# Shaping a nanobody against a bacterial SRPBCC family protein

Target, a bacterial SRPBCC family protein (possibly one domain of it): MFEIRKTMHIPQPPARVYAAARQVEKFPEVLPNLDSARVLEDEGNGSLITEWTATLKVGPMSKKIVWTERDIWNEAELSCRFELVKGDMKVYHGNWAFIEQDGGTQVQLNVDFELGIPMLGPMVNSIANQVMEQNCDELLEGLKAIAAQEAGSAG

Starting nanobody: QVKLQQSGGGLVQPGGSLRLSCAASESIASILATGWYRQAPGNQRELVATITSDGSTEYADSVKGRFTISRDNAKNTVYLQMNNLEPGDTAVYYCNLLNFGFPGSFLDYWGQGTQVTVSS

Here is the predicted structure of the unmutated complex.
């Protein structure tokens, strides 16, 4: 199992960054490899079932990926816990936290995941972790972009 | 979809050699990791050898010094040269192409399997 722990500073108030992160449908607009994201079901009490689609391209090869998550948003805490409902990963869950810091927000993104591929060697495990860390960095940059757009609109 | 066609297996005496081939239907030049796994009856599939896009290699301890993995990007083929074979090497051998992508996703392709039997 791999553990990814990332932070990013976003110069907007935590409530705005939280609201930006909850607008999952905007992430495809800022992340080129993400094709769509949408809410399939509102389960109540901040719990949403979301469907995500992406295209993984390597040279002339590509694969369309679809997965669904349960994203449990907590407005009082300005946090989200998420977990895989359906997809290729053996383990995929994590959380977002939006903490006031230095006149803006420290965003914390924590992801735990496990591939369903048996007996990965240390070299392949290192590559998988590196790629997933980069993907998380791109997700955080996307959030920063969405939050910047919302600040302009709200202003 | 990428298809992997394996060849080169068979029956061999202890101490003998075999060369396994795994030909991909698409370019493998940008695939991050390709490798060989094996599975004997009643056992879990285990990693035998891996080669990355930059040419780095990794081997299971049980085959180190006897097996050599290589790839020919021009032929879209991964090879496993197996020397000094032992009865414990008897298994179905599978080739694999592996890449990773956006969170929640990965791309993997497996060959159909090739039986290697080392007579006792």
């Amino acid at each position: 199992m791999f553990e990814i722990r990332k932070t990013m500073h976003i110069p907007q108030p935590p409530a705005r960054v939280y609201a930006a992160a909850r607008q999952v449908e905007k992430f495809p607009e800022v992340l080129p490899n993400l094709d769509s994201a949408r809410v399939l079901e509102d389960e109540g009490n901040g719990s949403l079932i979301t469907e995500w689609t992406a295209t993984l391209k390597v040279g002339p090869m590509s694969k369309k990926i679809v997965w669904t998550e349960r994203d449990i948003w907590n407005e009082a805490e300005l946090s989200c816990r998420f977990e895989l409902v359906k997809g290729d990963m053996k383990v995929y869950h994590g959380n977002w936290a939006f903490i006031e810091q230095d006149g803006g927000t420290q965003v914390q993104l924590n992801v735990d995941f496990e591939l369903g591929i048996p007996m990965l060697g240390p070299m392949v495990n290192s590559i998988a972790n590196q790629v997933m860390e980069q993907n998380c960095d791109e997700l955080l940059e996307g959030l920063k972009a969405i939050a910047a757009q919302e600040a302009g609109s709200a202003g | 979809q990428v298809k992997l066609q394996q060849s080169g297996g068979g029956l061999v005496q202890p101490g003998g050699s075999l060369r396994l081939s795994c030909a991909a239907s698409e370019s493998i030049a940008s695939i991050l990791a390709t490798g060989w796994y094996r599975q004997a009856p009643g056992n879990q599939r285990e990693l035998v050898a891996t080669i990355t896009s930059d040419g780095s290699t990794e081997y299971a301890d049980s085959v180190k010094g006897r097996f050599t993995i290589s790839r020919d990007n021009a032929k879209n083929t991964v090879y496993l040269q197996m020397n000094n074979l032992e009865p414990g090497d008897t298994a179905v051998y599978y080739c694999n192409l592996l890449n990773f992508g956006f969170p929640g996703s990965f791309l993997d392709y497996w060959g159909q399997g090739t039986q290697v039997t080392v007579s006792s």

The site on the target included a helical stretch from P122 to L139, strand residues such as L56, V58, I65, W67 and Y92, and loop residues such as L115 and I117. Much of this surface was hydrophobic.

All structures and binding effects here were computed, and experiments might show something different. Numbering runs sequentially along each chain, without an antibody numbering scheme. Every mutation was made in the binder, on the best version so far, called the working design.

## Design 1

I to F at position 31 in CDR1 was combined with F to L at 100 and G to P at 104 in CDR3. Predicted affinity rose, and this became the working design.

Binder F31 stayed against target V58, while L100 kept target L115, A128 and V131 and traded V124 for M132. Glycine 104 had only grazed the target, whereas proline nestled against W67, L84, M89 and Y92, perhaps also stiffening the loop. The binder's Y37 and R45 additionally reached target P118, and its D108 reached I117. No single mutation could be credited.

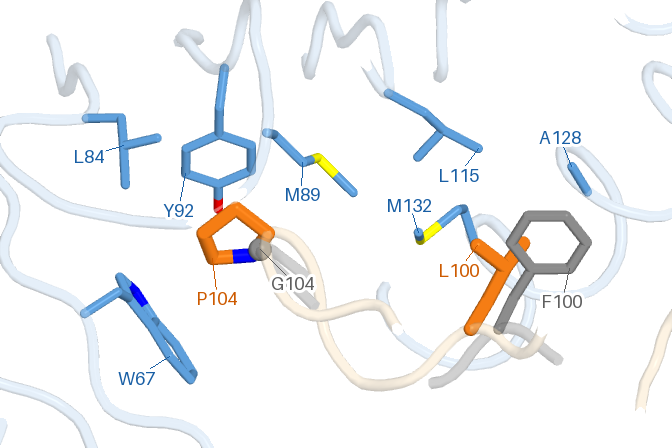
F to L at 100 and G to P at 104 near target W67, M89, Y92 and M132, with old side chains gray, new ones orange and target residues blue. In every panel, a dashed line is a polar contact in that particular model; the discussion ignores those that don't recur across predictions.

## Design 2

T to V at position 52, in CDR2, left predicted affinity about level and was not kept. The two similarly shaped side chains both touched target M123 and I127, so the threonine hydroxyl seemed dispensable.

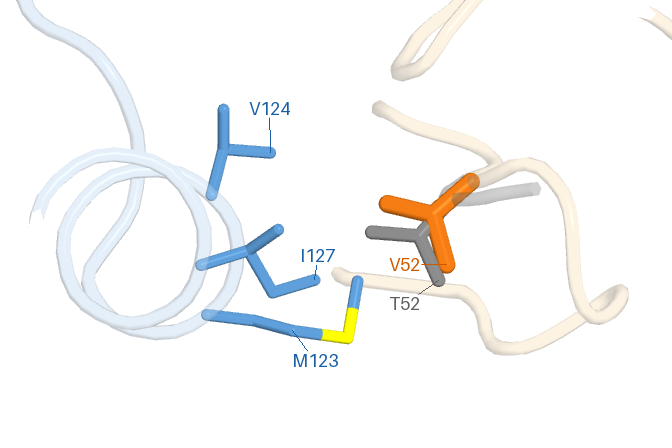
T to V at 52, beside target M123, V124 and I127.

## Design 3

CDR3 received G to I at position 101, F to E at 102 and S to N at 105. Predicted affinity fell sharply, no reliable pose emerged, and the mutations were dropped.

Previously, G101 had hydrogen-bonded through its backbone to target N135, F102 had touched L31, and S105 had touched I65. Lost flexibility, charge beside a hydrophobic residue or crowding could each have contributed.

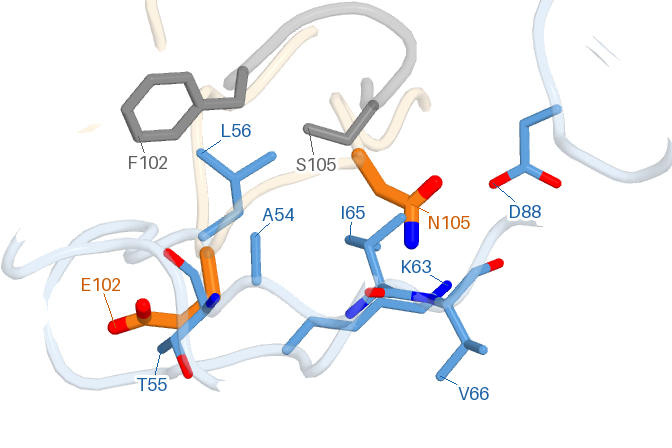
F to E at 102 and S to N at 105, overlaid on the earlier pose near target L56, K63 and I65.

## Design 4

With E to I at position 58 in CDR2, predicted affinity fell steeply and the model could not place the binder with confidence. The glutamate, which was retained, lay against target G121, P122 and M123 and hydrogen-bonded to the M123 backbone. Isoleucine's side chain cannot make that bond, which may explain the loss.

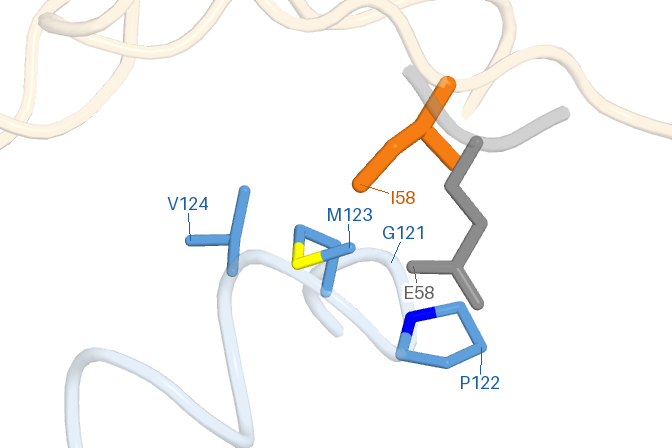
E to I at 58, with target G121 through V124.

## Design 5

S to R at position 105 in CDR3 brought a large fall in predicted affinity and an uncertain pose. Serine, which stayed, fitted against target I65, where there was probably little room for a long, charged side chain.

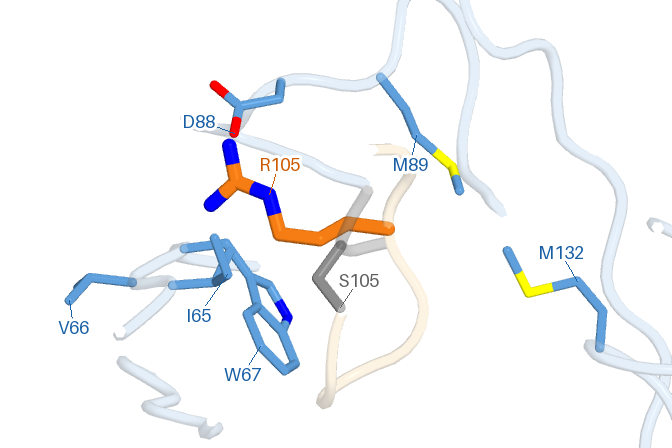
S to R at 105, overlaid on the earlier pose near target I65, W67 and D88.

## Design 6

After T to W at position 52, predicted affinity fell far, with no dependable pose, so threonine remained. The space beside target M123 and I127 had accepted valine but was likely too small for an indole ring.

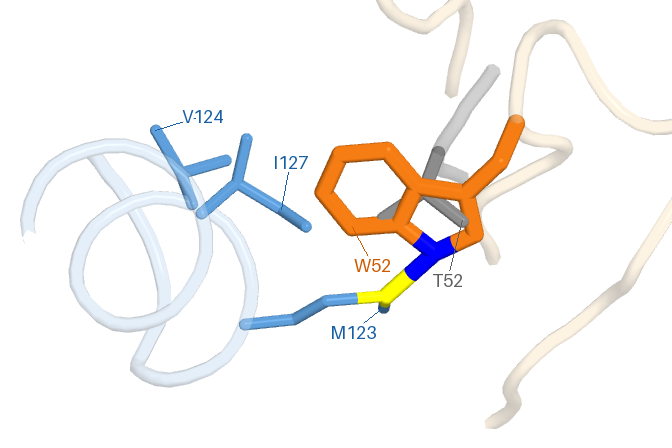
T to W at 52, with target M123, V124 and I127.

## Design 7

E to W at position 26, in CDR1, made little difference to predicted affinity and was set aside. Tryptophan kept glutamate's contact with target M61 and added P60, but covering more of this patch brought no evident benefit.

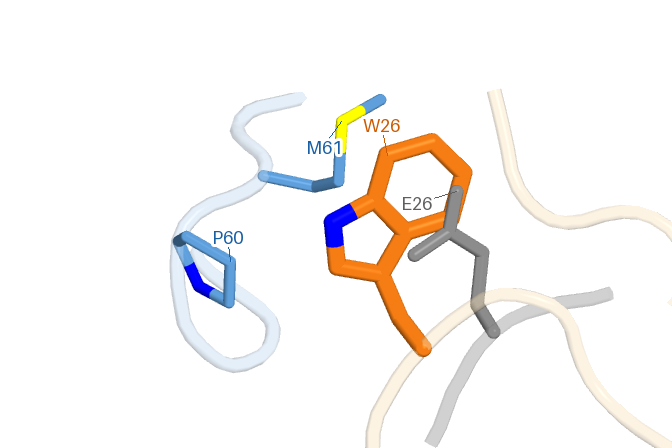
E to W at 26, next to target P60 and M61.

## Design 8

S to A at position 105 accompanied F to N at 106 in CDR3. Predicted affinity fell heavily, the pose was unresolved, and both were discarded.

S105 had touched target I65, while the F106 ring had spanned D88, M89, L115 and I117. Small, polar asparagine seemed a poor replacement on that mostly hydrophobic patch, although its effect was not isolated.

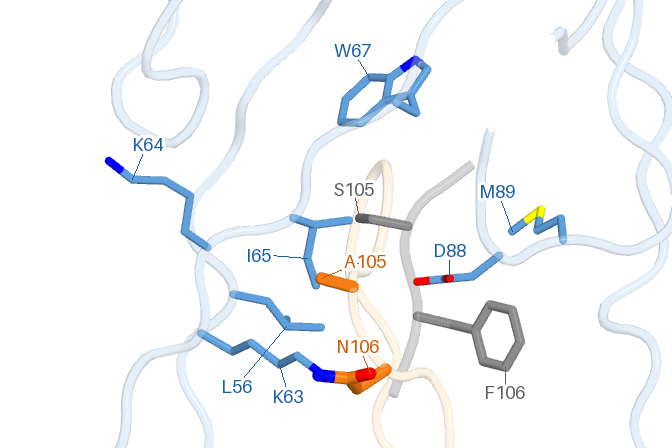
S to A at 105 and F to N at 106, overlaid on the earlier pose near target I65, D88 and M89.

## Design 9

T to R at position 52, P to V at 104 and L to D at 107 together caused a steep fall in predicted affinity. No trustworthy pose was found, and none was kept.

Arginine brought bulk and charge to the position facing target M123 and I127. Valine removed the proline ring from beside W67, L84, M89 and Y92, and aspartate replaced a leucine lying against L56 and K63. Any of these could have mattered.

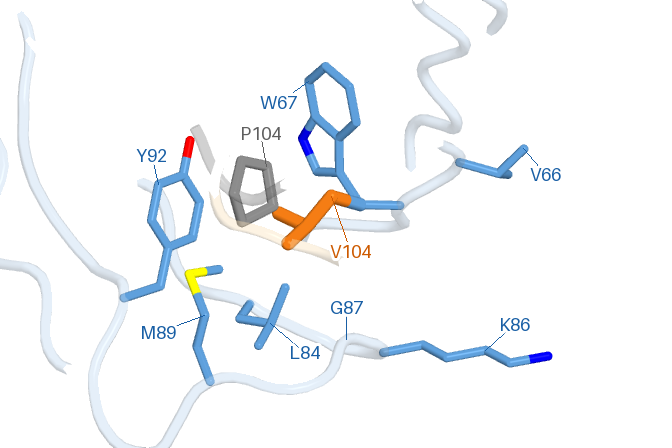
P to V at 104, among target W67, L84, M89 and Y92.

## Design 10

F to I at position 31 was paired with S to A at 105. Predicted affinity fell, and the working design stood.

The new residues still touched target V58 and I65, respectively. Binder S30 lost its hydrogen bond to the target G59 backbone, while E26 gained target P60 and L47 gained L120. Blame could not be divided, but a pose survived with A105, casting more suspicion on N106 in design 8.

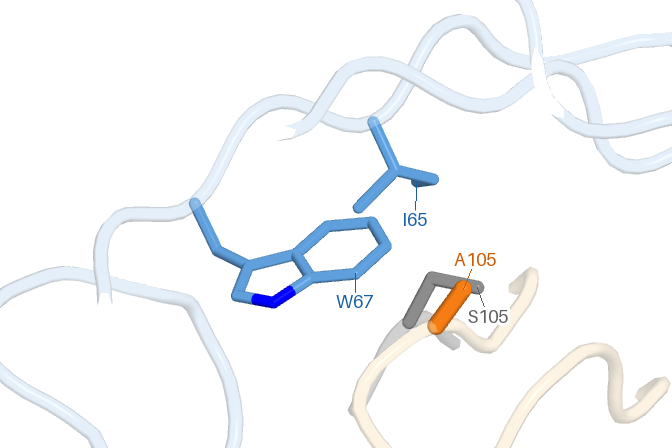
S to A at 105, near target I65 and W67.

## Design 11

For E to N at position 58 with F to Y at 106, predicted affinity fell greatly and the pose was unreliable. Both were rejected. The shorter asparagine may not have reached the target M123 backbone, and tyrosine added a hydroxyl to the ring that had faced M89, L115 and I117.

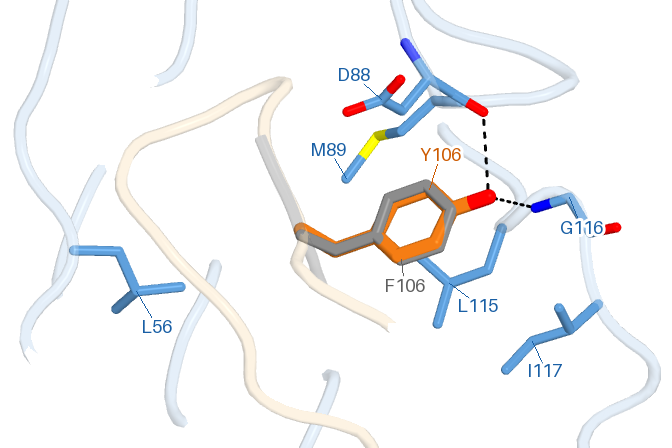
F to Y at 106, near target D88, M89, L115 and I117.

## Design 12

S to V at position 56 in CDR2 joined F to H at 102 and L to M at 107 in CDR3. Predicted affinity fell sharply, without a convincing pose, and the set was abandoned.

The original residues had touched target M123, L31, and L56 with K63, respectively. Histidine's polarity may have suited L31 poorly, but the cause stayed unclear.

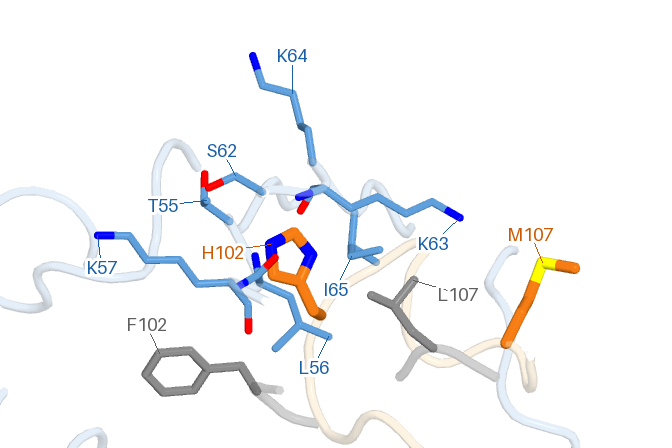
F to H at 102 and L to M at 107, overlaid on the earlier pose near target L56, K63 and I65.

## Design 13

T to V at position 52 returned alongside S to K at 53 in CDR2. Predicted affinity rose, and both entered the working design.

V52 kept target M123 and I127, and neither residue at 53 made a lasting target contact. Because valine alone had been neutral, lysine or the pairing was implicated, but the contacts did not explain the gain.

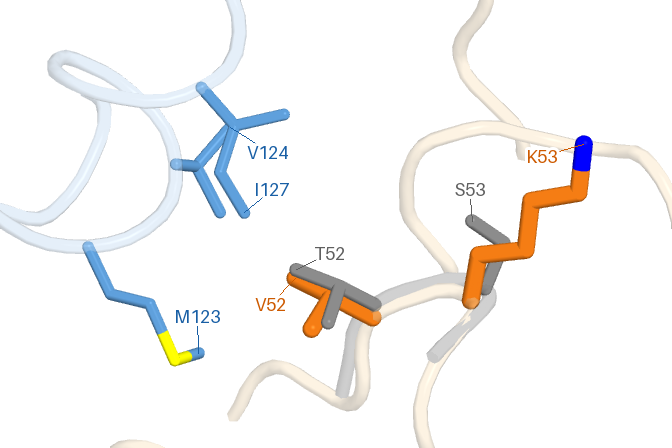
T to V at 52 and S to K at 53, with target M123, V124 and I127.

## Design 14

Predicted affinity held about steady after L to F at position 100, and leucine stayed. Both side chains met target L115, A128, V131 and M132. This suggested that design 1 owed its gain more to its other mutations.

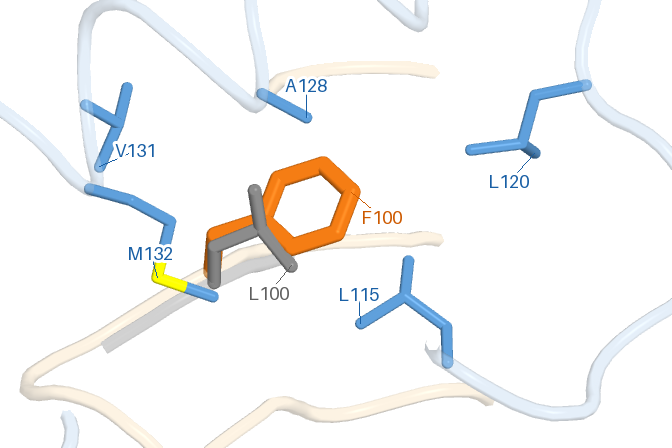
L to F at 100, among target L115, A128, V131 and M132.

## Design 15

L to H at position 32 in CDR1 raised predicted affinity and was carried forward. Leucine had touched target I127 and A128, whereas histidine touched I127 and V131. Its flat ring may have fitted the helix better, though no new hydrogen bond appeared.

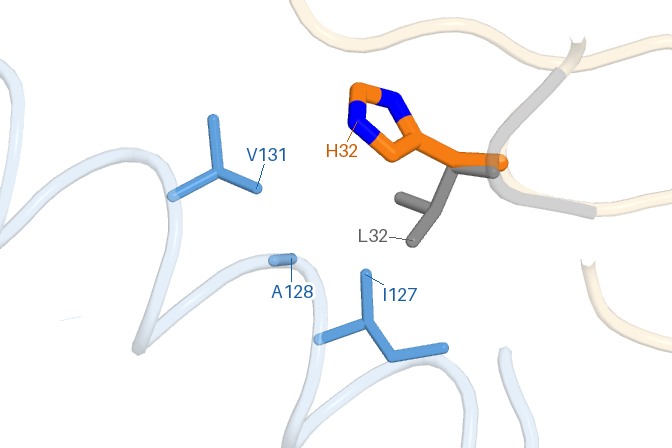
L to H at 32, beside target I127, A128 and V131.

## Design 16

CDR3 took P to V at position 103, F to N at 106 and L to M at 107. Predicted affinity fell a long way, and none was adopted.

V103 kept target Y92 but lost M132 and N135. N106 lost M89 and merely brushed D88, L115, G116 and I117, while M107 preserved L56 and K63. Thinner packing at 103 and 106 was the likeliest cause.

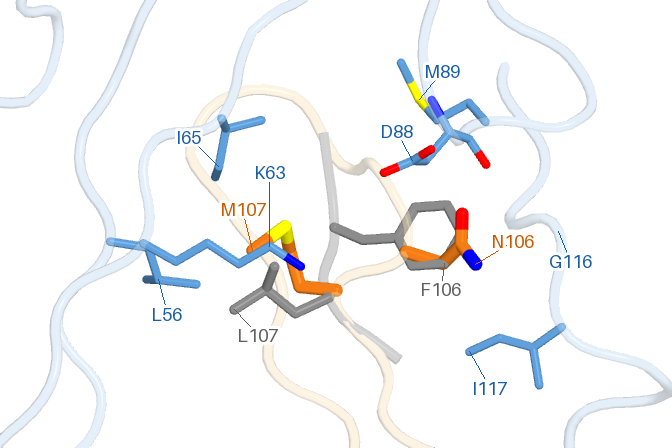
F to N at 106 and L to M at 107, near target L56, K63, M89 and I117.

## Design 17

S to D at position 27 in CDR1 left predicted affinity essentially unchanged and was not retained. Binder F31 gained target M61, but either residue at 27 only skimmed target P60, probably too lightly to matter.

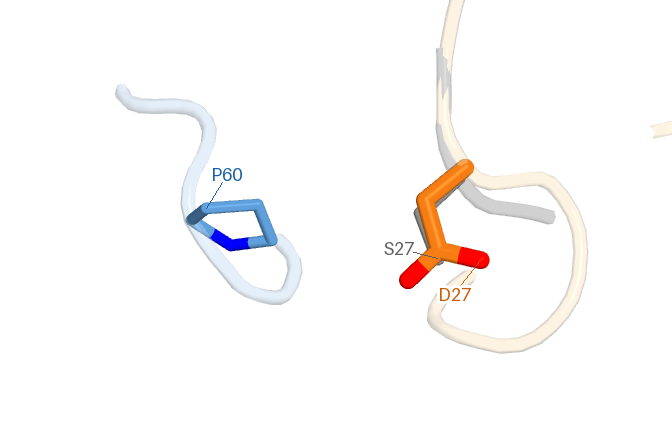
S to D at 27, near target P60.

## Design 18

With P to L at position 103 in CDR3, predicted affinity rose, and the mutation was kept.

Leucine retained target Y92 and N135, gave up M132, and reached W67 and L139, plausibly filling a hydrophobic recess. Unlike proline, it also has a backbone NH. Its backbone hydrogen-bonded to target N135, while the bond from binder G101 disappeared.

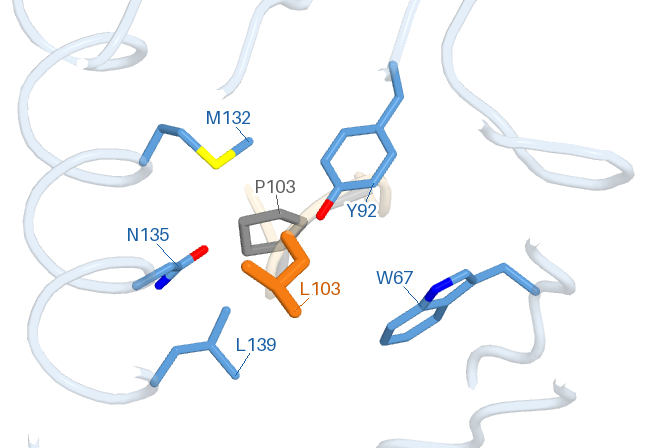
P to L at 103, among target W67, Y92, M132, N135 and L139.

## The final design

Design 18 was the best overall, with a confidently modelled interface and predicted affinity far above the start. It carried F31, H32, V52, K53, L100, L103 and P104.

Final sequence: QVKLQQSGGGLVQPGGSLRLSCAASESIASFHATGWYRQAPGNQRELVATIVKDGSTEYADSVKGRFTISRDNAKNTVYLQMNNLEPGDTAVYYCNLLNLGFLPSFLDYWGQGTQVTVSS

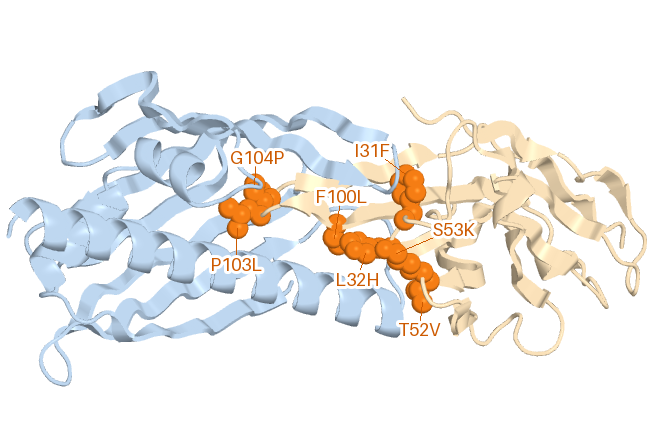
The final complex, with the target pale blue, the binder pale orange and side chains that differ from the start as orange spheres.

## What this target wants

The predictions favored a largely hydrophobic CDR3. Leucine or phenylalanine at 100 suited target L115, A128 and V131. L103 and P104 lay against target W67 and Y92, with a backbone hydrogen bond from 103 to N135. F102, F106 and L107 were worth keeping, although they were only ever replaced alongside other mutations.

Outside CDR3, the predictions favored E58 for its bond to the target M123 backbone, compact threonine or valine at 52, and H32 against I127. F31 and K53 belonged to favorable combinations without being tested alone.

They argued against bulk at 52, arginine in place of the small serine at 105, and loss of glutamate at 58. Polar replacements in CDR3 also appeared only in designs that fared poorly, while the mutations near target P60 offered no predicted advantage.